The target is the Staphylococcus nucleoside triphosphatase YtkD.

Target sequence: MKFTDSHHQTVVLEFKNHHDEQNGEHVLALPIYNQNLVLTRHKDRGIEFPGGKREINESSQEAVQRELYEETGSTIDALYYIAQYEVQGQSHCFKKDVYVVFVDQIEDKTYYHETYGPILTKSLDTIKDDEKSYLLNDPAILACVERMKELGFYQS

Starting binder: MFPLTKDTRAALLRAVKEAFRARGGRVDPRELARRFVEQFRDRLSPDEFEALEFVAVHIARQVVRRMRQ

The predicted pose of the binder on its target:
């Protein structure tokens, strides 16, 4: 599937499963806790799904676990590799691995790094447009959320 | 259309609870979920069935965890 993002970049989305190679430079979590989506408020961008760059010698699954915990205090019960998408910029391309996450517990932390911690919601529609990160309106990310609903991971 | 409807989810929950009570809590939630979802194998692609199984296993594990508390 192909999309155009808010920066006029081509985005190529492929749905995946856990048998596929997980080789993205970035990771994104679609976390679920007690039938709620677990989002975070980024200090600069607004409300979005947790994620970030993979570190040196870190697997994609290790990266998503680390980013999710840092930004929301959430620990992982189970991971499902649902998608990978490639952002085709003018000077560089990068891939992002997307995981559905069943959250085990959400710990109350005093520091969340680049975010203000977790935000739980039943639906993305409850979030005010002026509070949404531009990433929360990204058509590739929204297609992953619809895929997650189609497969029965989450019901809004 | 994916088969994990609200009614199917409720049926899974009921089946896990009944097995738990019948066996004095000595159950394998993964096996229960896998057995339950087998009825859908012929209606789904391999990838769709895998996702259904993953979700059903999670639900079964959560039910058993709560009942053991």
């Amino acid at each position: 599937m192909k999309f155009t993002d808010s920066h006029h970049q081509t985005v190529v989305l492929e749905f995946k499963n856990h048998h596929d190679e997980q080789n993205g430079e970035h990771v994104l979590a679609l976390p679920i806790y007690n039938q709620n989506l677990v989002l975070t408020r980024h200090k600069d961008r607004g409300i979005e799904f947790p994620g970030g760059k993979r570190e040196i010698n870190e697997s994609s699954q290790e990266a998503v676990q680390r980013e999710l915990y840092e930004e929301t205090g959430s620990t992982i019960d189970a991971l499902y590799y649902i998608a990978q998408y490639e952002v085709q910029g003018q000077s560089h391309c990068f891939k992002k691995d997307v995981y559905v996450v069943f959250v085990d517990q959400i710990e109350d932390k005093t520091y969340y790094h680049e975010t203000y911690g977790p935000i739980l919601t039943k639906s993305l529609d409850t979030i005010k447009d002026d509070e949404k990160s531009y990433l929360l309106n990204d058509p590739a990310i929204l297609a992953c959320v619809e895929r997650m609903k189609e497969l029965g991971f989450y019901q809004s | 259309m994916f088969p994990l409807t609200k009614d199917t989810r409720a049926a899974l929950l009921r089946a896990v609870k009944e097995a738990f009570r019948a066996r004095g809590g000595r159950v394998d939630p993964r096996e229960l979920a896998r057995r339950f979802v087998e009825q859908f194998r012929d209606r789904l692609s391999p990838d769709e069935f895998e996702a259904l199984e993953f979700v059903a296993v999670h639900i079964a594990r959560q039910v058993v965890r709560r009942m053991r508390q």

All structures and binding outcomes here come from computation, not from measurement.

## Step 1

Would P46E+F54V+V55I tighten or loosen the binder's predicted grip on the target?

Result: Tighten it greatly, and this becomes the working design. All three mutations lie in the binder's third helix. Glu46 hydrogen-bonds to target His19, where proline made no steady contact. Val54 keeps target Phe102 and Phe153 but gives up Ala78, Leu79 and Tyr80, while Ile55 adds Phe102 to its contacts. Binder Asp47 gains bonds to target Tyr80 and Arg147. Less bulk at 54 may let the helix settle better, though no mutation can be credited alone.

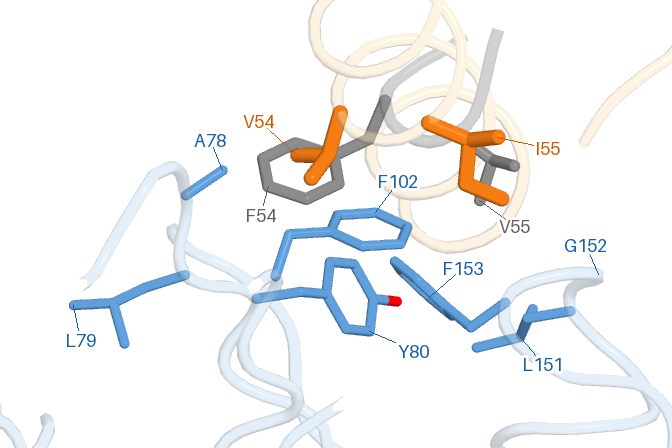
F54V and V55I near target Tyr80, Phe102 and Phe153, with old side chains gray, new ones orange and target residues blue. These views use one predicted model apiece and draw its polar contacts as dashes; the discussion ignores those that don't recur across predictions.

## Step 2

How does R9I+H58N+R61A compare with the working design in predicted affinity?

Result: It falls far short. Binder His58 and Arg61 both lose their bonds to target Asp77, and the binder adopts a different pose. Ile9, in the first helix, only grazes the target. Leaving the Asp77 carboxylate without these partners is a likely cause.

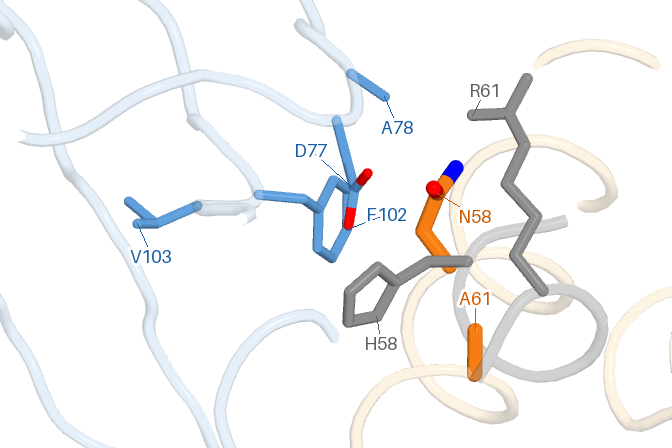
H58N and R61A near target Asp77 and Phe102.

## Step 3

What is the net effect of I55Y+R65E on modelled binding?

Result: A large net loss. Binder Tyr55 keeps target Phe102 but loses Gly152 and Phe153, suggesting that its ring fits poorly. Glu65 replaces a salt bridge to target Asp104 with a like charge, which probably repels.

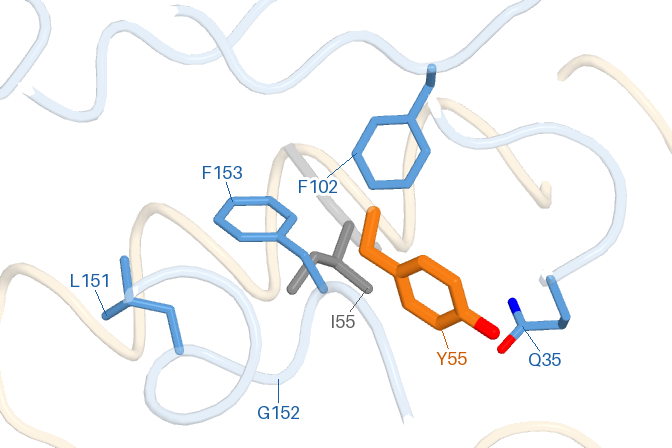
I55Y near target Phe102, Gly152 and Phe153.

## Step 4

Would E46H+I55V be a gain or a loss for predicted binding?

Result: A large loss. Binder His46 still hydrogen-bonds to target His19, but the shorter Val55 loses target Gly152, and binder Asp47 loses its backbone bond to target Tyr80. Isoleucine's extra carbon may matter, as may the charge at 46.

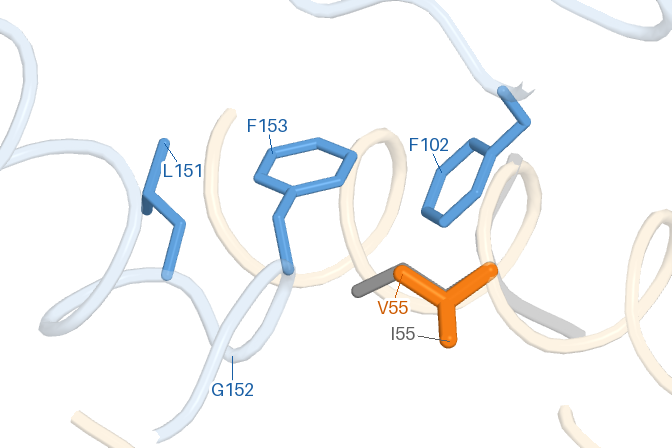
I55V near target Phe102, Gly152 and Phe153.

## Step 5

Is R9E+E46K+A51V expected to tighten or loosen the grip?

Result: Loosen it considerably. Binder Lys46 rests against target His19 without the hydrogen bond, and Glu9 makes no steady contact. Val51 keeps alanine's target neighbours, Tyr80, Leu151 and Phe153, but binder Asp47 loses its bonds to Tyr80 and Arg147. The added bulk may lift this end of the helix.

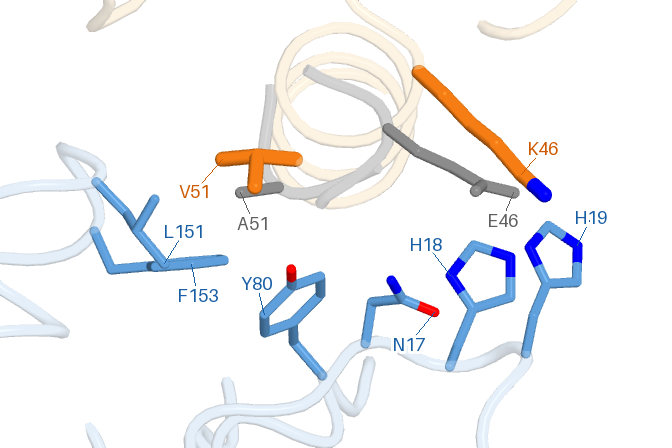
A51V and E46K near target His19, Tyr80, Leu151 and Phe153.

## Step 6

How does the computed affinity of E46N+E48I+H58L compare with the working design's?

Result: It is much lower. Binder Asn46 loses the bond to target His19, and Leu58 touches target Asp77 but cannot hydrogen-bond to it. Ile48, like the glutamate before it, only brushes target Leu151. The two missing polar bonds plausibly contribute, along with binder Ile55 losing target Phe102 and Gly152.

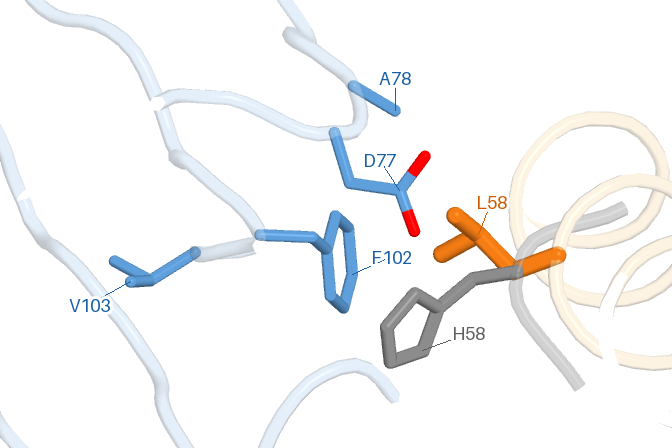
H58L near target Asp77, Ala78 and Phe102.

## Step 7

What net effect does D47N+R65L have on predicted binding?

Result: Essentially none, and the working design stays. Binder Asn47 keeps the backbone bond to target Tyr80 but loses the salt bridge to Arg147. Leu65 loses the one to target Asp104. Neither bridge appears essential.

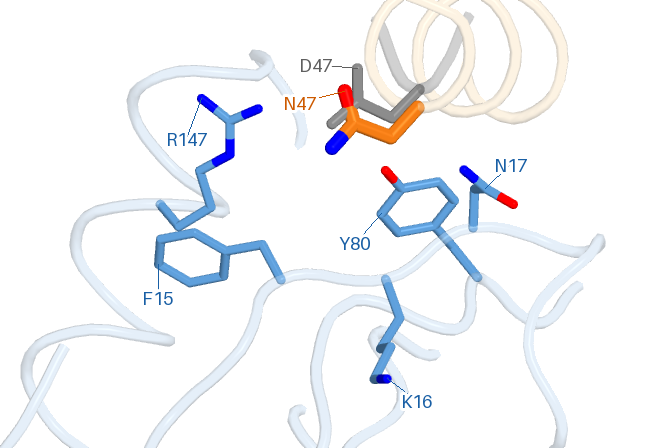
D47N near target Asn17, Tyr80 and Arg147.

## Step 8

Is M1F+E48D+R65L modelled as a gain or a loss?

Result: A large loss. Binder Asp48 takes over target Arg147 from binder Asp47, and Phe1 gives up a faint contact with target Glu150. Since R65L was tolerated in step 7, suspicion falls on the other two mutations, but the contacts do not explain so large a drop.

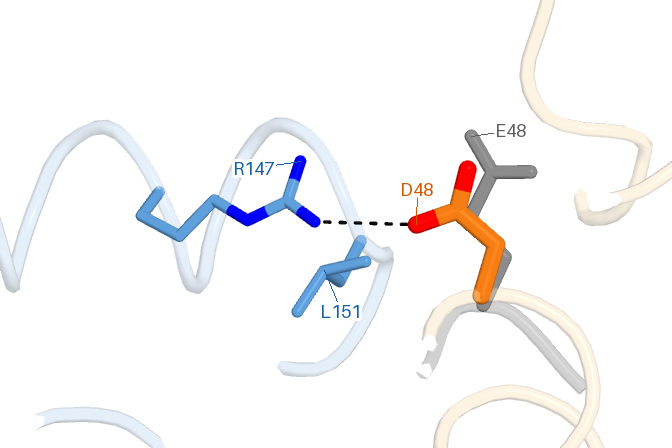
E48D near target Arg147 and Leu151.

## Step 9

Would E48D+A51T tighten or loosen the modelled grip?

Result: Loosen it sharply. Binder Thr51 keeps target Tyr80 but loses Leu151 and Phe153, and Asp48 has no steady partner. The pose shifts, and binder Asp47 loses its bonds to target Tyr80 and Arg147. A branched side chain at 51 may crowd the site, although E48D also featured in the previous loss.

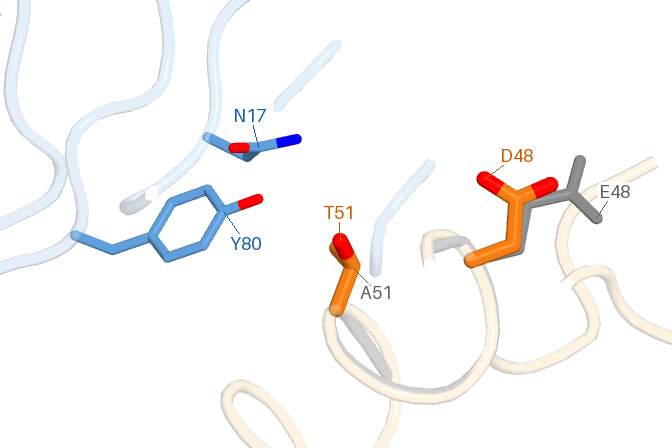
A51T and E48D near target Asn17 and Tyr80, with the old binder laid onto the new pose.

## Step 10

How does R9W+A51G+I55A measure up to the working design in predicted affinity?

Result: It falls far below, and the binder cannot be placed reliably. Binder Ala51 and Ile55 both met target Phe153, while Arg9 had no steady contact. Trimming the first two presumably removes needed nonpolar surface, and glycine may also weaken the helix.

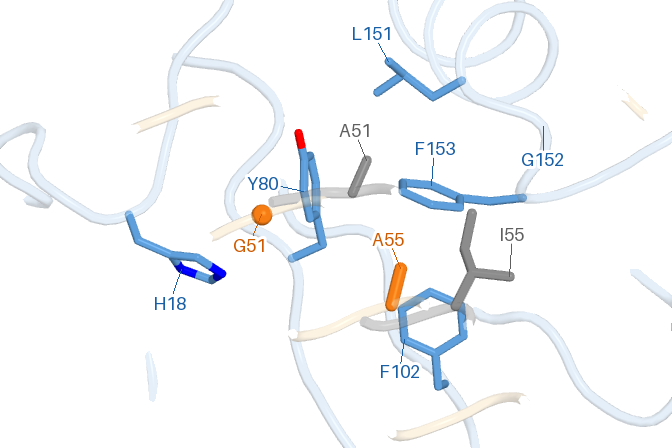
I55A and A51G near target Tyr80, Phe102 and Phe153.

## Step 11

What is the net effect of V57L+R61Q on computed binding?

Result: A clear net gain, and this becomes the working design. Binder Gln61 trades arginine's salt bridge with target Asp77 for a side-chain hydrogen bond and close packing, keeping the bond to its backbone. Leu57 lightly reaches target Ala78, and binder Val54 picks up target Tyr80. A neutral donor seems sufficient for Asp77, though either mutation could drive the gain.

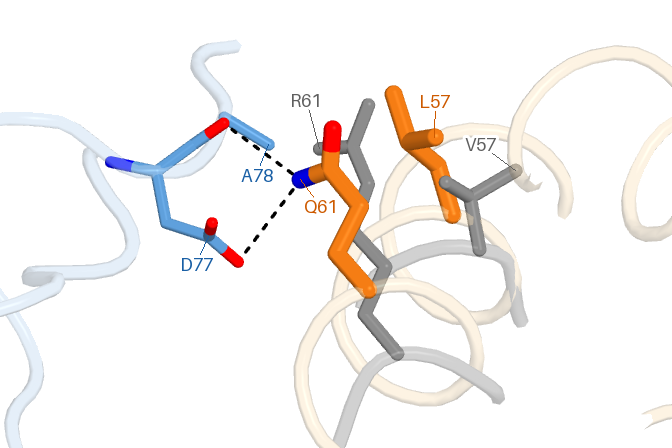
R61Q and V57L near target Asp77 and Ala78.

## Step 12

Would E50L+V54M+H58T be a predicted gain or loss?

Result: A large loss, with no trustworthy pose. Binder Glu50 and His58 had hydrogen-bonded to target His18 and Asp77, and Val54 sat among the target's Tyr80, Phe102 and Phe153. Methionine may crowd those rings, and threonine may be too short to reach Asp77.

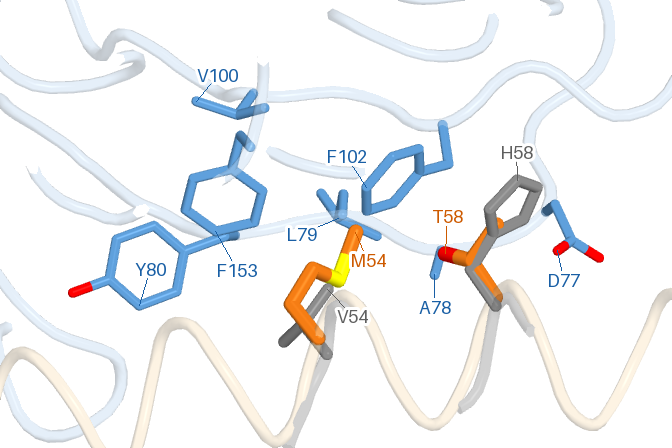
V54M and H58T near target Asp77, Tyr80, Phe102 and Phe153, with the variant laid onto the earlier pose.

## Step 13

Is P3Q+L32V+E48Q predicted to tighten or loosen the grip?

Result: Neither, likely, so the working design stays. Gln3, in the binder's opening loop, adds a hydrogen bond to target Gln155. Val32, in the second helix, makes no steady contact, and Gln48 still just skims target Leu151. A bond at this probably flexible edge seems worth little.

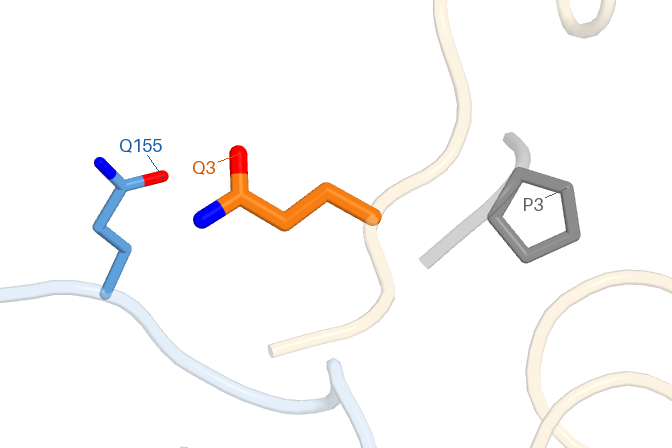
P3Q near target Gln155, with the old binder laid onto the new pose.

## Step 14

How does A15E+E50A compare with the working design in expected affinity?

Result: It matches closely and is not carried forward. Binder position 15 has no steady target contact before or after. Ala50 gives up the hydrogen bond to the backbone of target His18, so that bond looks dispensable.

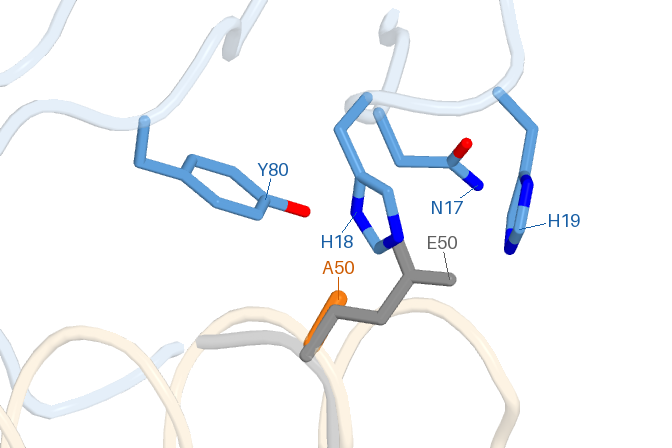
E50A near target His18 and Tyr80.

## Step 15

What net effect does E46V+L57K+R65D have on modelled binding?

Result: A large net loss, and the pose is uncertain. Binder Val46 cannot make glutamate's bond to target His19, and Lys57 replaces a light nonpolar contact with a charge. Asp65 puts an acid where arginine paired with target Asp77 and Asp104, so repulsion is plausible, as in step 3.

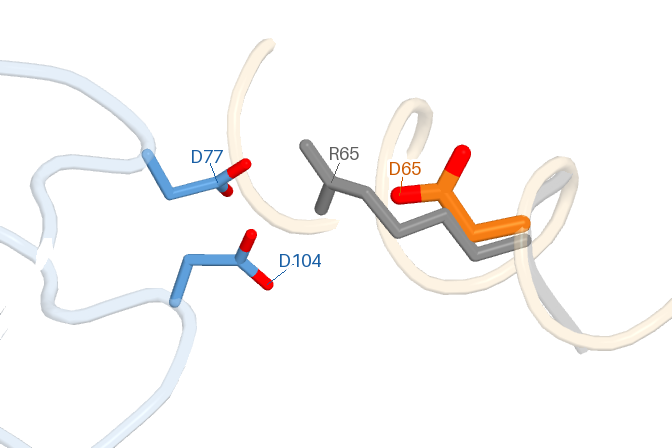
R65D near target Asp77 and Asp104, with the variant laid onto the earlier pose.

## Step 16

Would M1N+E50T+H58I be a gain or a loss for computed binding?

Result: A large loss. Binder Ile58 touches target Ala78 and Phe102 but loses Asp77. Thr50 drops the bond to target His18, and Asn1 has less contact with target Glu150. Binder Glu46 also loses target His19. Because alanine was tolerated at 50, the loss of His58 is the likelier cause, though it is not isolated.

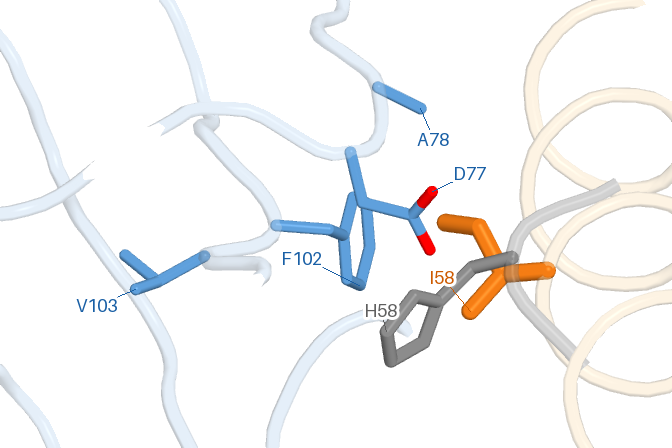
H58I near target Asp77, Ala78 and Phe102.

## What the target wants

The best design comes from step 11. It carries P46E+F54V+V55I+V57L+R61Q and is predicted to bind far better than the start.

Final binder: MFPLTKDTRAALLRAVKEAFRARGGRVDPRELARRFVEQFRDRLSEDEFEALEVIALHIAQQVVRRMRQ

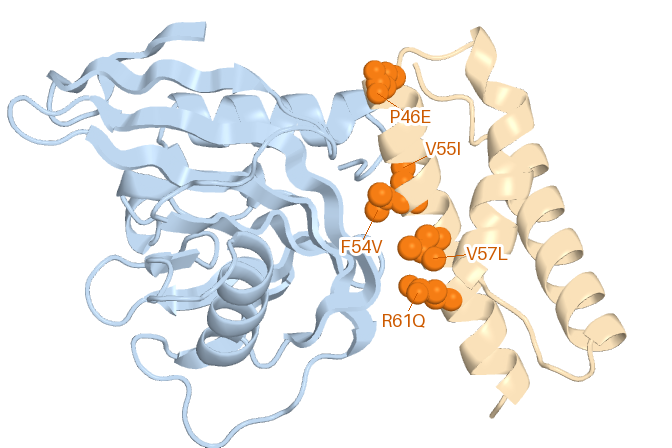
The final complex, with the target pale blue, the binder pale orange and side chains that differ from the start as orange spheres.

The predictions favor an interface carried by the binder's third helix, with compact nonpolar side chains, Ala51, Val54 and Ile55, against the target's Tyr80, Phe102, Leu151, Gly152 and Phe153. On either side, they favor Glu46 facing target His19, and the hydrogen-bond donors His58 and Gln61 facing target Asp77, with Leu57 beside Ala78. The binder's salt bridges at 47 and 65 and its hydrogen bond at 50 appear optional.

The predictions argue against resizing binder residues 51 or 55, replacing Glu46 or His58, and placing aspartate at 48 or an acid at 65. Each of these was tried only alongside other mutations, so its individual cost remains an inference.